Side-chain swaps in a minibinder against a phage tail protein

The target is a phage tail protein from Hyphomicrobiales, possibly a single domain of it: MPWAAANCVSTSPIAGGVEITDDEYRAAIEGIANGKVVSIEGGVFALIDPPMPEHEAPQEPEPAPPTLEDYRAAIRAHVDATAQARLYDNAVSCASYLNSTNPVWAAEAQAFVAWRDAVWAYVFAELDKVQSGQREQPTVEQFVAELAAAVPMEWPP

The starting binder is: SRRMLRRNMRYMKRAMRKLAKMLRRRLEKVRAKGDPGAAARARAKLVSVYKKIKRALERAVRNGSLKDKDAIEDMVAQMAEKLLQ

Every structure here is computed, and every effect on binding is a prediction from how a model judges the interface, not a measurement.

What happens in the first trial, with alanine in place of the binder's Arg31 and arginine in place of its Asp74? The pair is predicted to weaken binding relative to the starting design, which remains the reference. Position 31, in the first helix, only grazes the target either way. Asp74, in the third helix, hydrogen-bonds to target Tyr25. Arginine packs against Tyr25 and Ile29 but loses that bond and brings positive charge near target Arg26, a plausible source of the penalty.

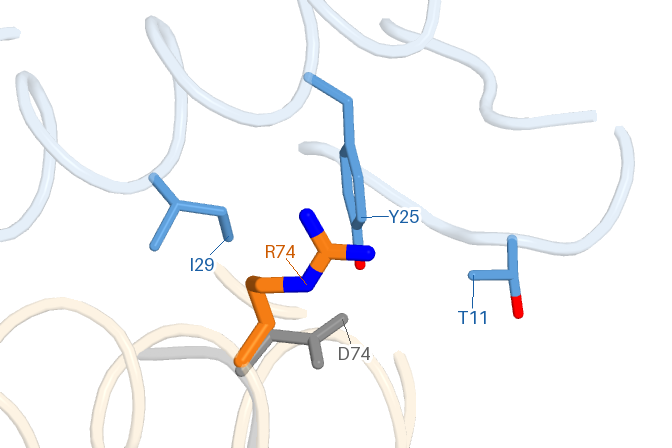
Arginine in place of Asp74 near target Thr11, Tyr25 and Ile29, with the old side chain gray, the new one orange and target residues blue. Each close-up shows one of several predicted models, with close polar atoms joined by dashes; the text goes by what most predictions agree on, which may be fewer bonds.

How does the binder fare with asparagine in place of Asp70 and glutamine in place of Met75? It is expected to be a weaker binder, so the reference stays. Asn70 adds a hydrogen bond to target Thr11. Met75 lies across target Ile29, Ile32 and Ala33, whereas glutamine bonds to the backbone of Ile29 and lets go of Ile32. Binder Glu81 also loses its salt bridge to target Arg26. A polar amide may be a poor cover for this hydrophobic patch.

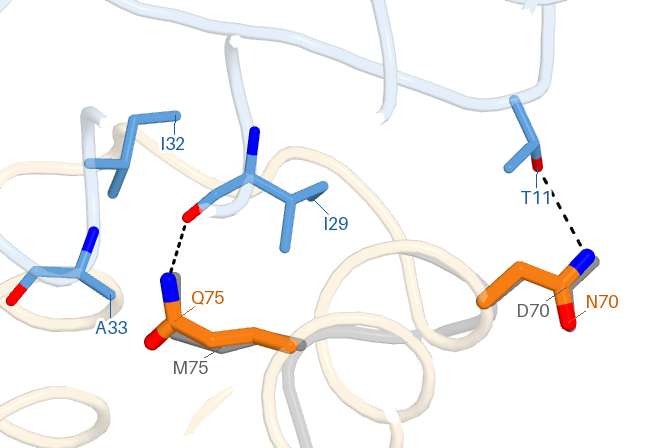
Glutamine in place of Met75 and asparagine in place of Asp70, with target Thr11, Ile29, Ile32 and Ala33.

What about isoleucine in place of Leu66 and arginine in place of Met79? These swaps are predicted to weaken binding and are dropped. Arg79 stays against target Ala33 and gains a salt bridge to Glu30. Position 66 makes only slight contact either way, but nearby binder residues Asn63 and Lys67 lose backbone hydrogen bonds to target Asn7 and Val9. Isoleucine, branched close to the backbone, may disturb this loop.

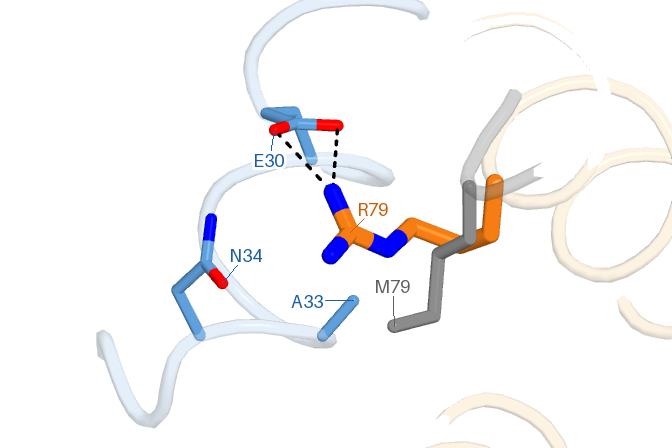
Arginine in place of Met79, beside target Glu30, Ala33 and Asn34.

What follows from glutamate in place of Asp74 and alanine in place of Met75? A far weaker binder is expected, and the reference holds. The model cannot place this variant reliably, so its contacts are unknown. Glutamate lengthens the side chain that bonds to target Tyr25, while alanine removes most of the one covering Ile29, Ile32 and Ala33. Either could unseat the third helix.

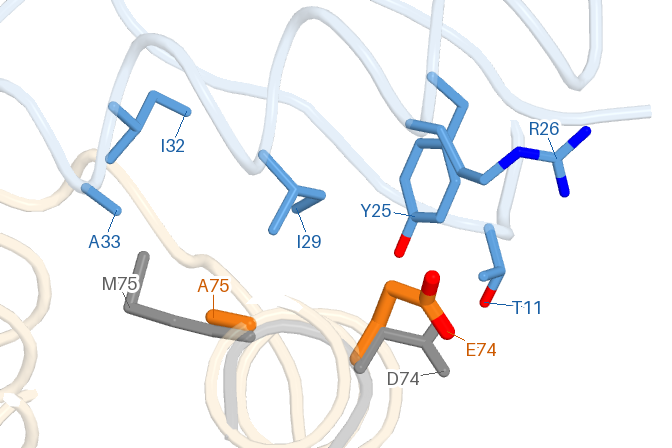
Glutamate in place of Asp74 and alanine in place of Met75, with target Tyr25, Ile29, Ile32 and Ala33.

How does lysine do in place of both Arg31 and Gln78? It is predicted to weaken binding sharply, and neither swap is kept. Again no trustworthy arrangement emerges. In the reference, Gln78 packs against target Arg26 and Ile29 and bonds to the backbone of Arg26. Lysine there could be repelled by that arginine, although Lys31 may share the blame.

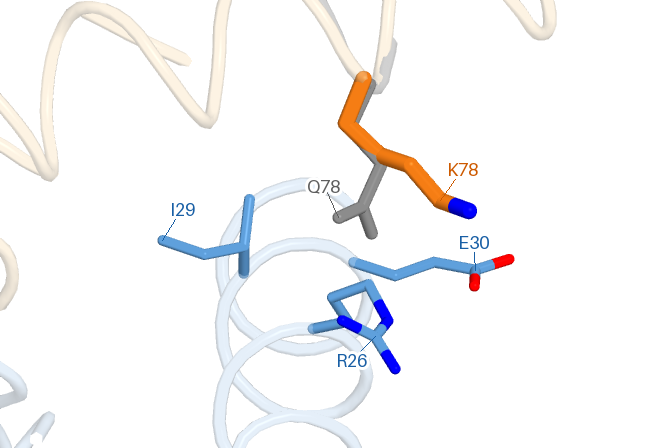
Lysine in place of Gln78, near target Arg26, Ile29 and Glu30.

What is the effect of lysine in place of Glu28 and aspartate in place of Asn63? Predicted binding is essentially unchanged, as is the reference. Glu28 merely brushes target Trp105, and lysine finds no lasting partner. Position 63, ending the second helix, bonds to target Asn7 through its own backbone, which may explain why a different side chain is tolerated.

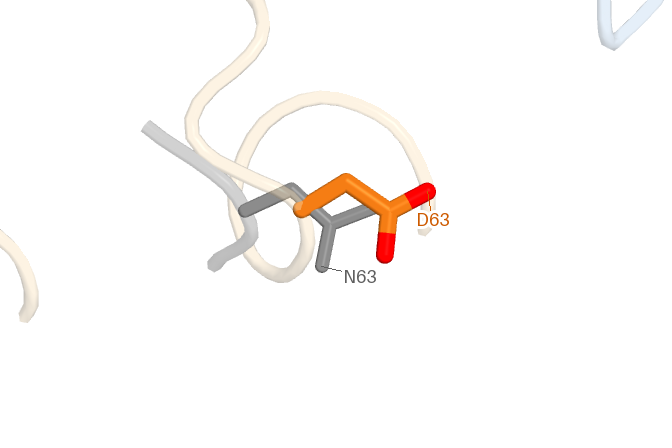
Aspartate in place of Asn63, with no target residue near enough to draw.

Next, what of histidine in place of Arg43 and asparagine in place of Ala56, both in the second helix? The result is expected to be a weaker binder and is set aside. Histidine keeps a hydrogen bond to the backbone of target Arg86 and eases the like-charge encounter there, but gives up packing on Arg86 and the salt bridge to Glu108. Asn56 adds a bond to the backbone of target Ala33, apparently too little to compensate.

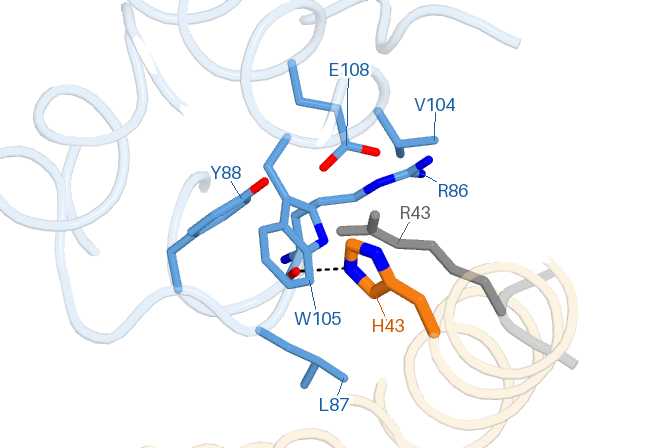
Histidine in place of Arg43, with target Arg86, Leu87 and Glu108.

What comes of tyrosine in place of Arg31 and isoleucine in place of Val47? Together they are predicted to strengthen binding, and this design becomes the reference. Tyrosine packs against target Trp105, which arginine hardly reached. Isoleucine, a carbon larger than valine, extends the packing from target Leu87 to Arg86. Both plausibly bury more nonpolar surface, offsetting the loss of binder Arg43's hydrogen bond to the Arg86 backbone.

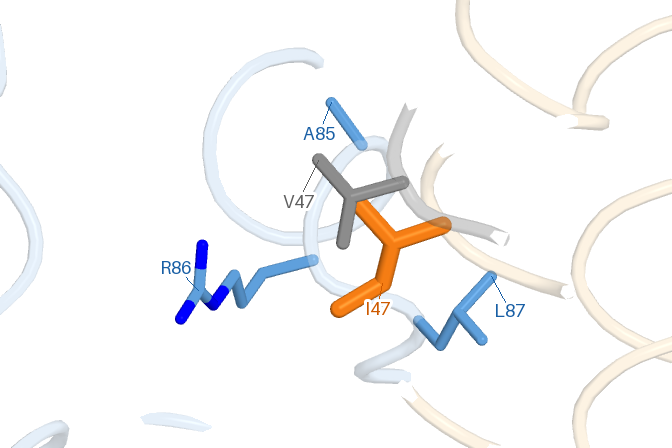
Isoleucine in place of Val47, beside target Ala85, Arg86 and Leu87.

How do serine in place of Arg17 and alanine in place of Ser65 perform? The design is expected to be a stronger binder and takes over as the reference. In the first helix, serine hydrogen-bonds to target Gln84, which arginine only skimmed. In the loop, Ala65 preserves the backbone pairing with target Val9 and the packing on Ile32, a hydrophobic neighbor that may prefer a methyl to a hydroxyl. Their separate contributions are unknown.

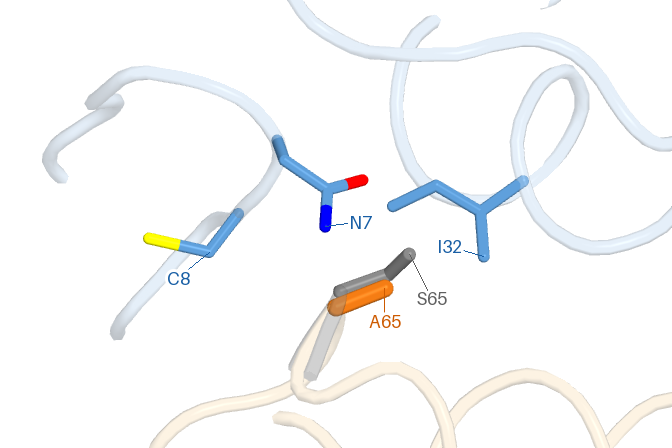
Alanine in place of Ser65, near target Asn7, Cys8 and Ile32.

What do glutamate in place of Arg2 and leucine in place of Met75 do? They are predicted to weaken binding and go no further. Position 2 stops packing on target Glu60 and now shares its charge. Leucine holds target Ile29 and Ala33 but misses Ile32, and the bridge from binder Glu81 to target Arg26 disappears, just as with glutamine. Methionine's reach may therefore matter as well as its hydrophobicity.

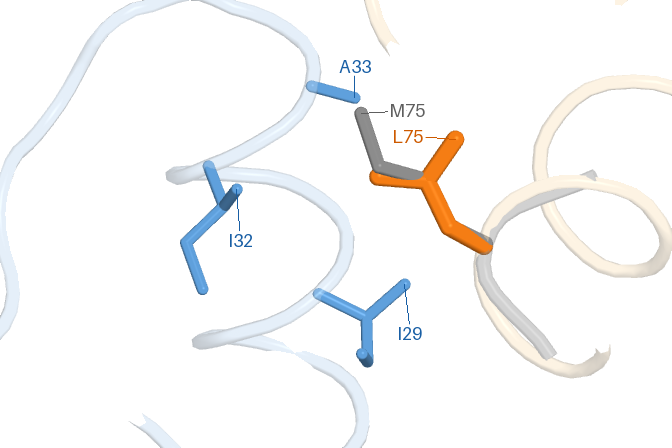
Leucine in place of Met75, with target Ile29, Ile32 and Ala33.

Where do arginine in place of Lys13 and histidine in place of Lys67 lead? They are predicted to strengthen binding, and both enter the reference. Position 13 actually loosens its contact with target Ala77. His67 keeps the backbone bond to target Val9, while its packing shifts from Cys8, Val9 and Ser10 to Ser10 and Ile14. The ring may fit well against Ile14, though this trial cannot isolate it.

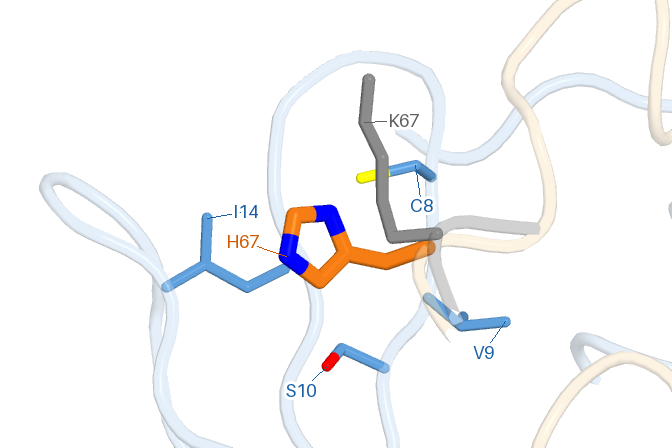
Histidine in place of Lys67, with target Cys8, Val9, Ser10 and Ile14.

What if lysine stands in place of both Ser17 and Tyr31? A much weaker binder is expected, and the reference is retained. Ser17 makes only light contact in this reference, and lysine packs on target Gln84. Lys31, however, scarcely meets target Trp105. Binder Arg24 also trades its hydrogen bonds to target Tyr97 and the Leu87 backbone for a salt bridge with Asp89, suggesting that the first helix sits less well.

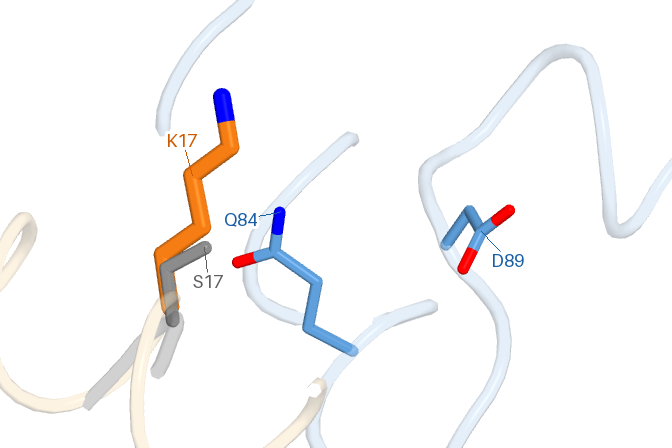
Lysine in place of Ser17, near target Gln84 and Asp89.

How about methionine in place of Arg24 and arginine in place of Lys54? This pair is predicted to weaken binding and is discarded. Position 54 stays at the fringe, near target Ala81. Arg24 packs on target Tyr88 and bonds to Tyr97 and the Leu87 backbone. Methionine's side chain cannot donate hydrogen bonds and only rests on Leu87, which probably accounts for the decline.

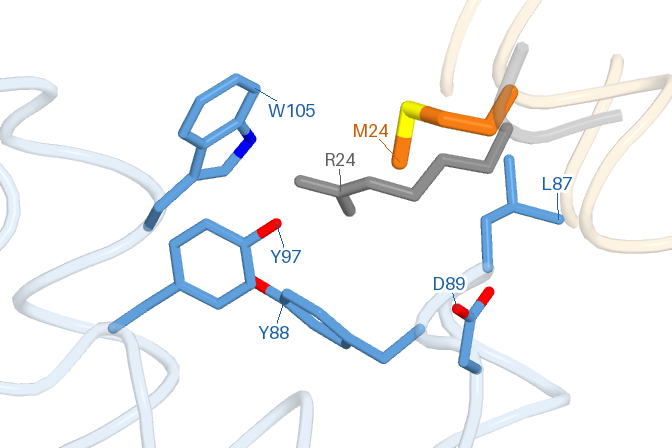
Methionine in place of Arg24, with target Leu87, Tyr88 and Tyr97.

What changes with histidine in place of Arg6 and tryptophan in place of Tyr50? Binding is predicted to stay about level, and the reference stands. Position 6 has no stable contact either way. Tryptophan keeps target Gln84 and Ala85 but exchanges Leu87 for Ala81. Binder Lys51 gains packing on target Ala85, while binder Arg24 and Tyr31 lose theirs on Tyr88 and Trp105. The larger ring seems to redistribute contact without net benefit.

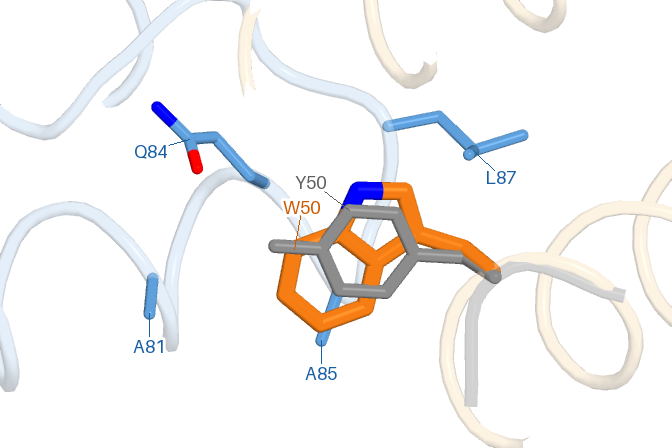
Tryptophan in place of Tyr50, with target Ala81, Gln84, Ala85 and Leu87.

What results from leucine in place of Ile47 and methionine in place of Ala60? The swaps are predicted to weaken binding greatly and are not adopted. Leucine still packs on target Arg86 and Leu87, and methionine gains packing on Ile32. Yet binder Arg59 loses its bond to the backbone of target Ala33, and binder Gln78 comes away from target Arg26. The added bulk at 60 may wedge the helices out of position.

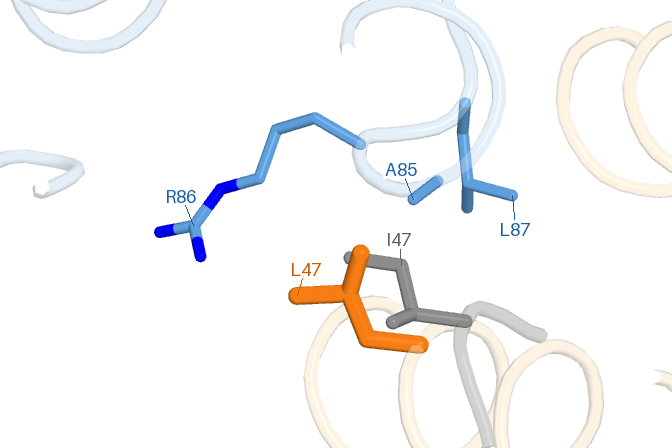
Leucine in place of Ile47, beside target Ala85, Arg86 and Leu87.

How does the second helix respond to tyrosine in place of Ala56 and tryptophan in place of Arg59? This is expected to be a far weaker binder, leaving the reference intact. Alanine sits against target Ala33 and arginine bonds to its backbone. Tyrosine makes only glancing contact there, tryptophan makes none that persists, and binder Gln78 stops packing on target Arg26. The site may lack room for large rings.

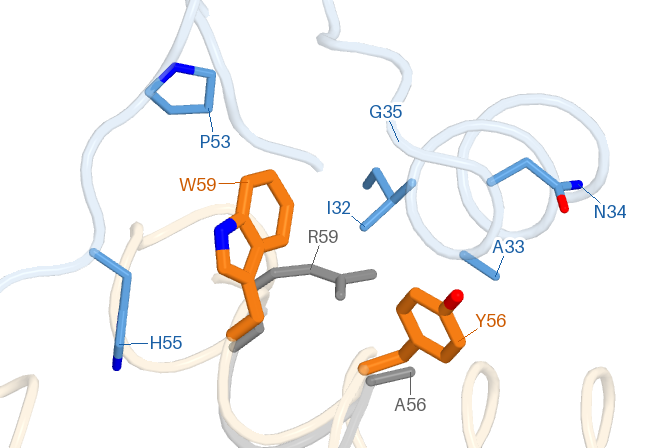
Tryptophan in place of Arg59 and tyrosine in place of Ala56, near target Ile32, Ala33, Asn34 and Gly35.

What happens with leucine in place of Ile47 and glycine in place of Lys82? Weaker binding is predicted, so neither is carried forward. Leucine again keeps the same target partners. Glycine removes the salt bridge to target Glu30 and may loosen the third helix. Since both Leu47 variants fall behind, leucine could also carry a cost that its contacts do not reveal.

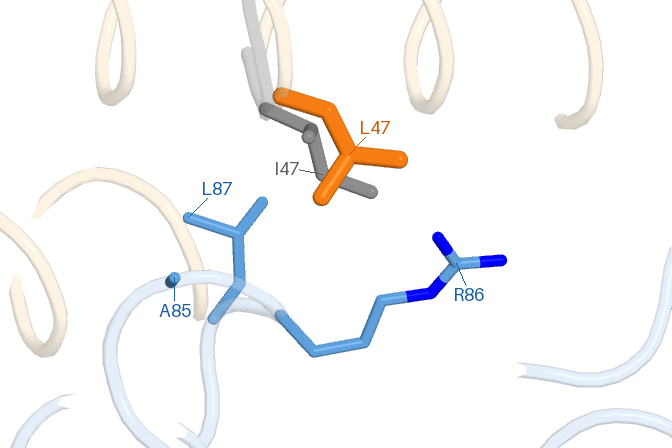
Leucine in place of Ile47, with target Ala85, Arg86 and Leu87.

The best design overall carries Arg13, Ser17, Tyr31, Ile47, Ala65 and His67. It has a confidently modelled interface and is expected to be a much stronger binder than the start: SRRMLRRNMRYMRRAMSKLAKMLRRRLEKVYAKGDPGAAARARAKLISVYKKIKRALERAVRNGALHDKDAIEDMVAQMAEKLLQ

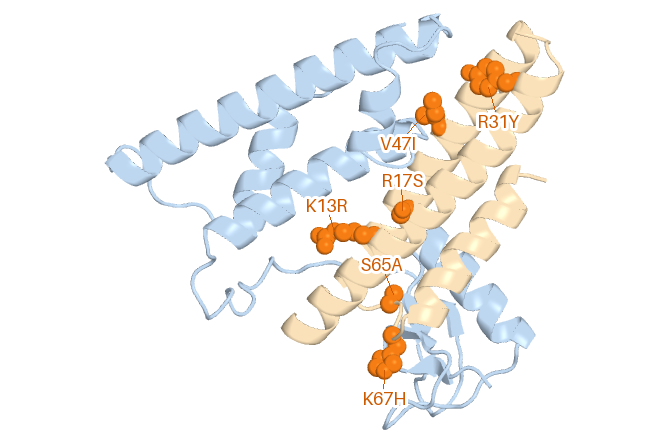
The final complex, with the target pale blue, the binder pale orange and side chains that differ from the start as orange spheres.

What does this target want from a binder? With the caution that every swap came in a pair, the predictions favor close nonpolar packing: methionine at binder position 75 over target Ile29, Ile32 and Ala33, isoleucine at 47 against Leu87, tyrosine at 31 against Trp105, and an aromatic ring at 50 over Gln84 and Ala85. They also favor a binder loop whose backbone pairs with target Val9, with alanine at 65 and histidine at 67.

Around these, the predictions favor keeping the binder's polar anchors: Arg24 to target Tyr97 and the Leu87 backbone, Arg43 to Glu108, Arg59 to the Ala33 backbone, Asp74 to Tyr25, Gln78 and Glu81 to Arg26, and Lys82 to Glu30. They argue against positive charge facing target Arg26, lysine at binder position 31, bulk at 56 and 60, and any new contact that costs established packing or backbone hydrogen bonds.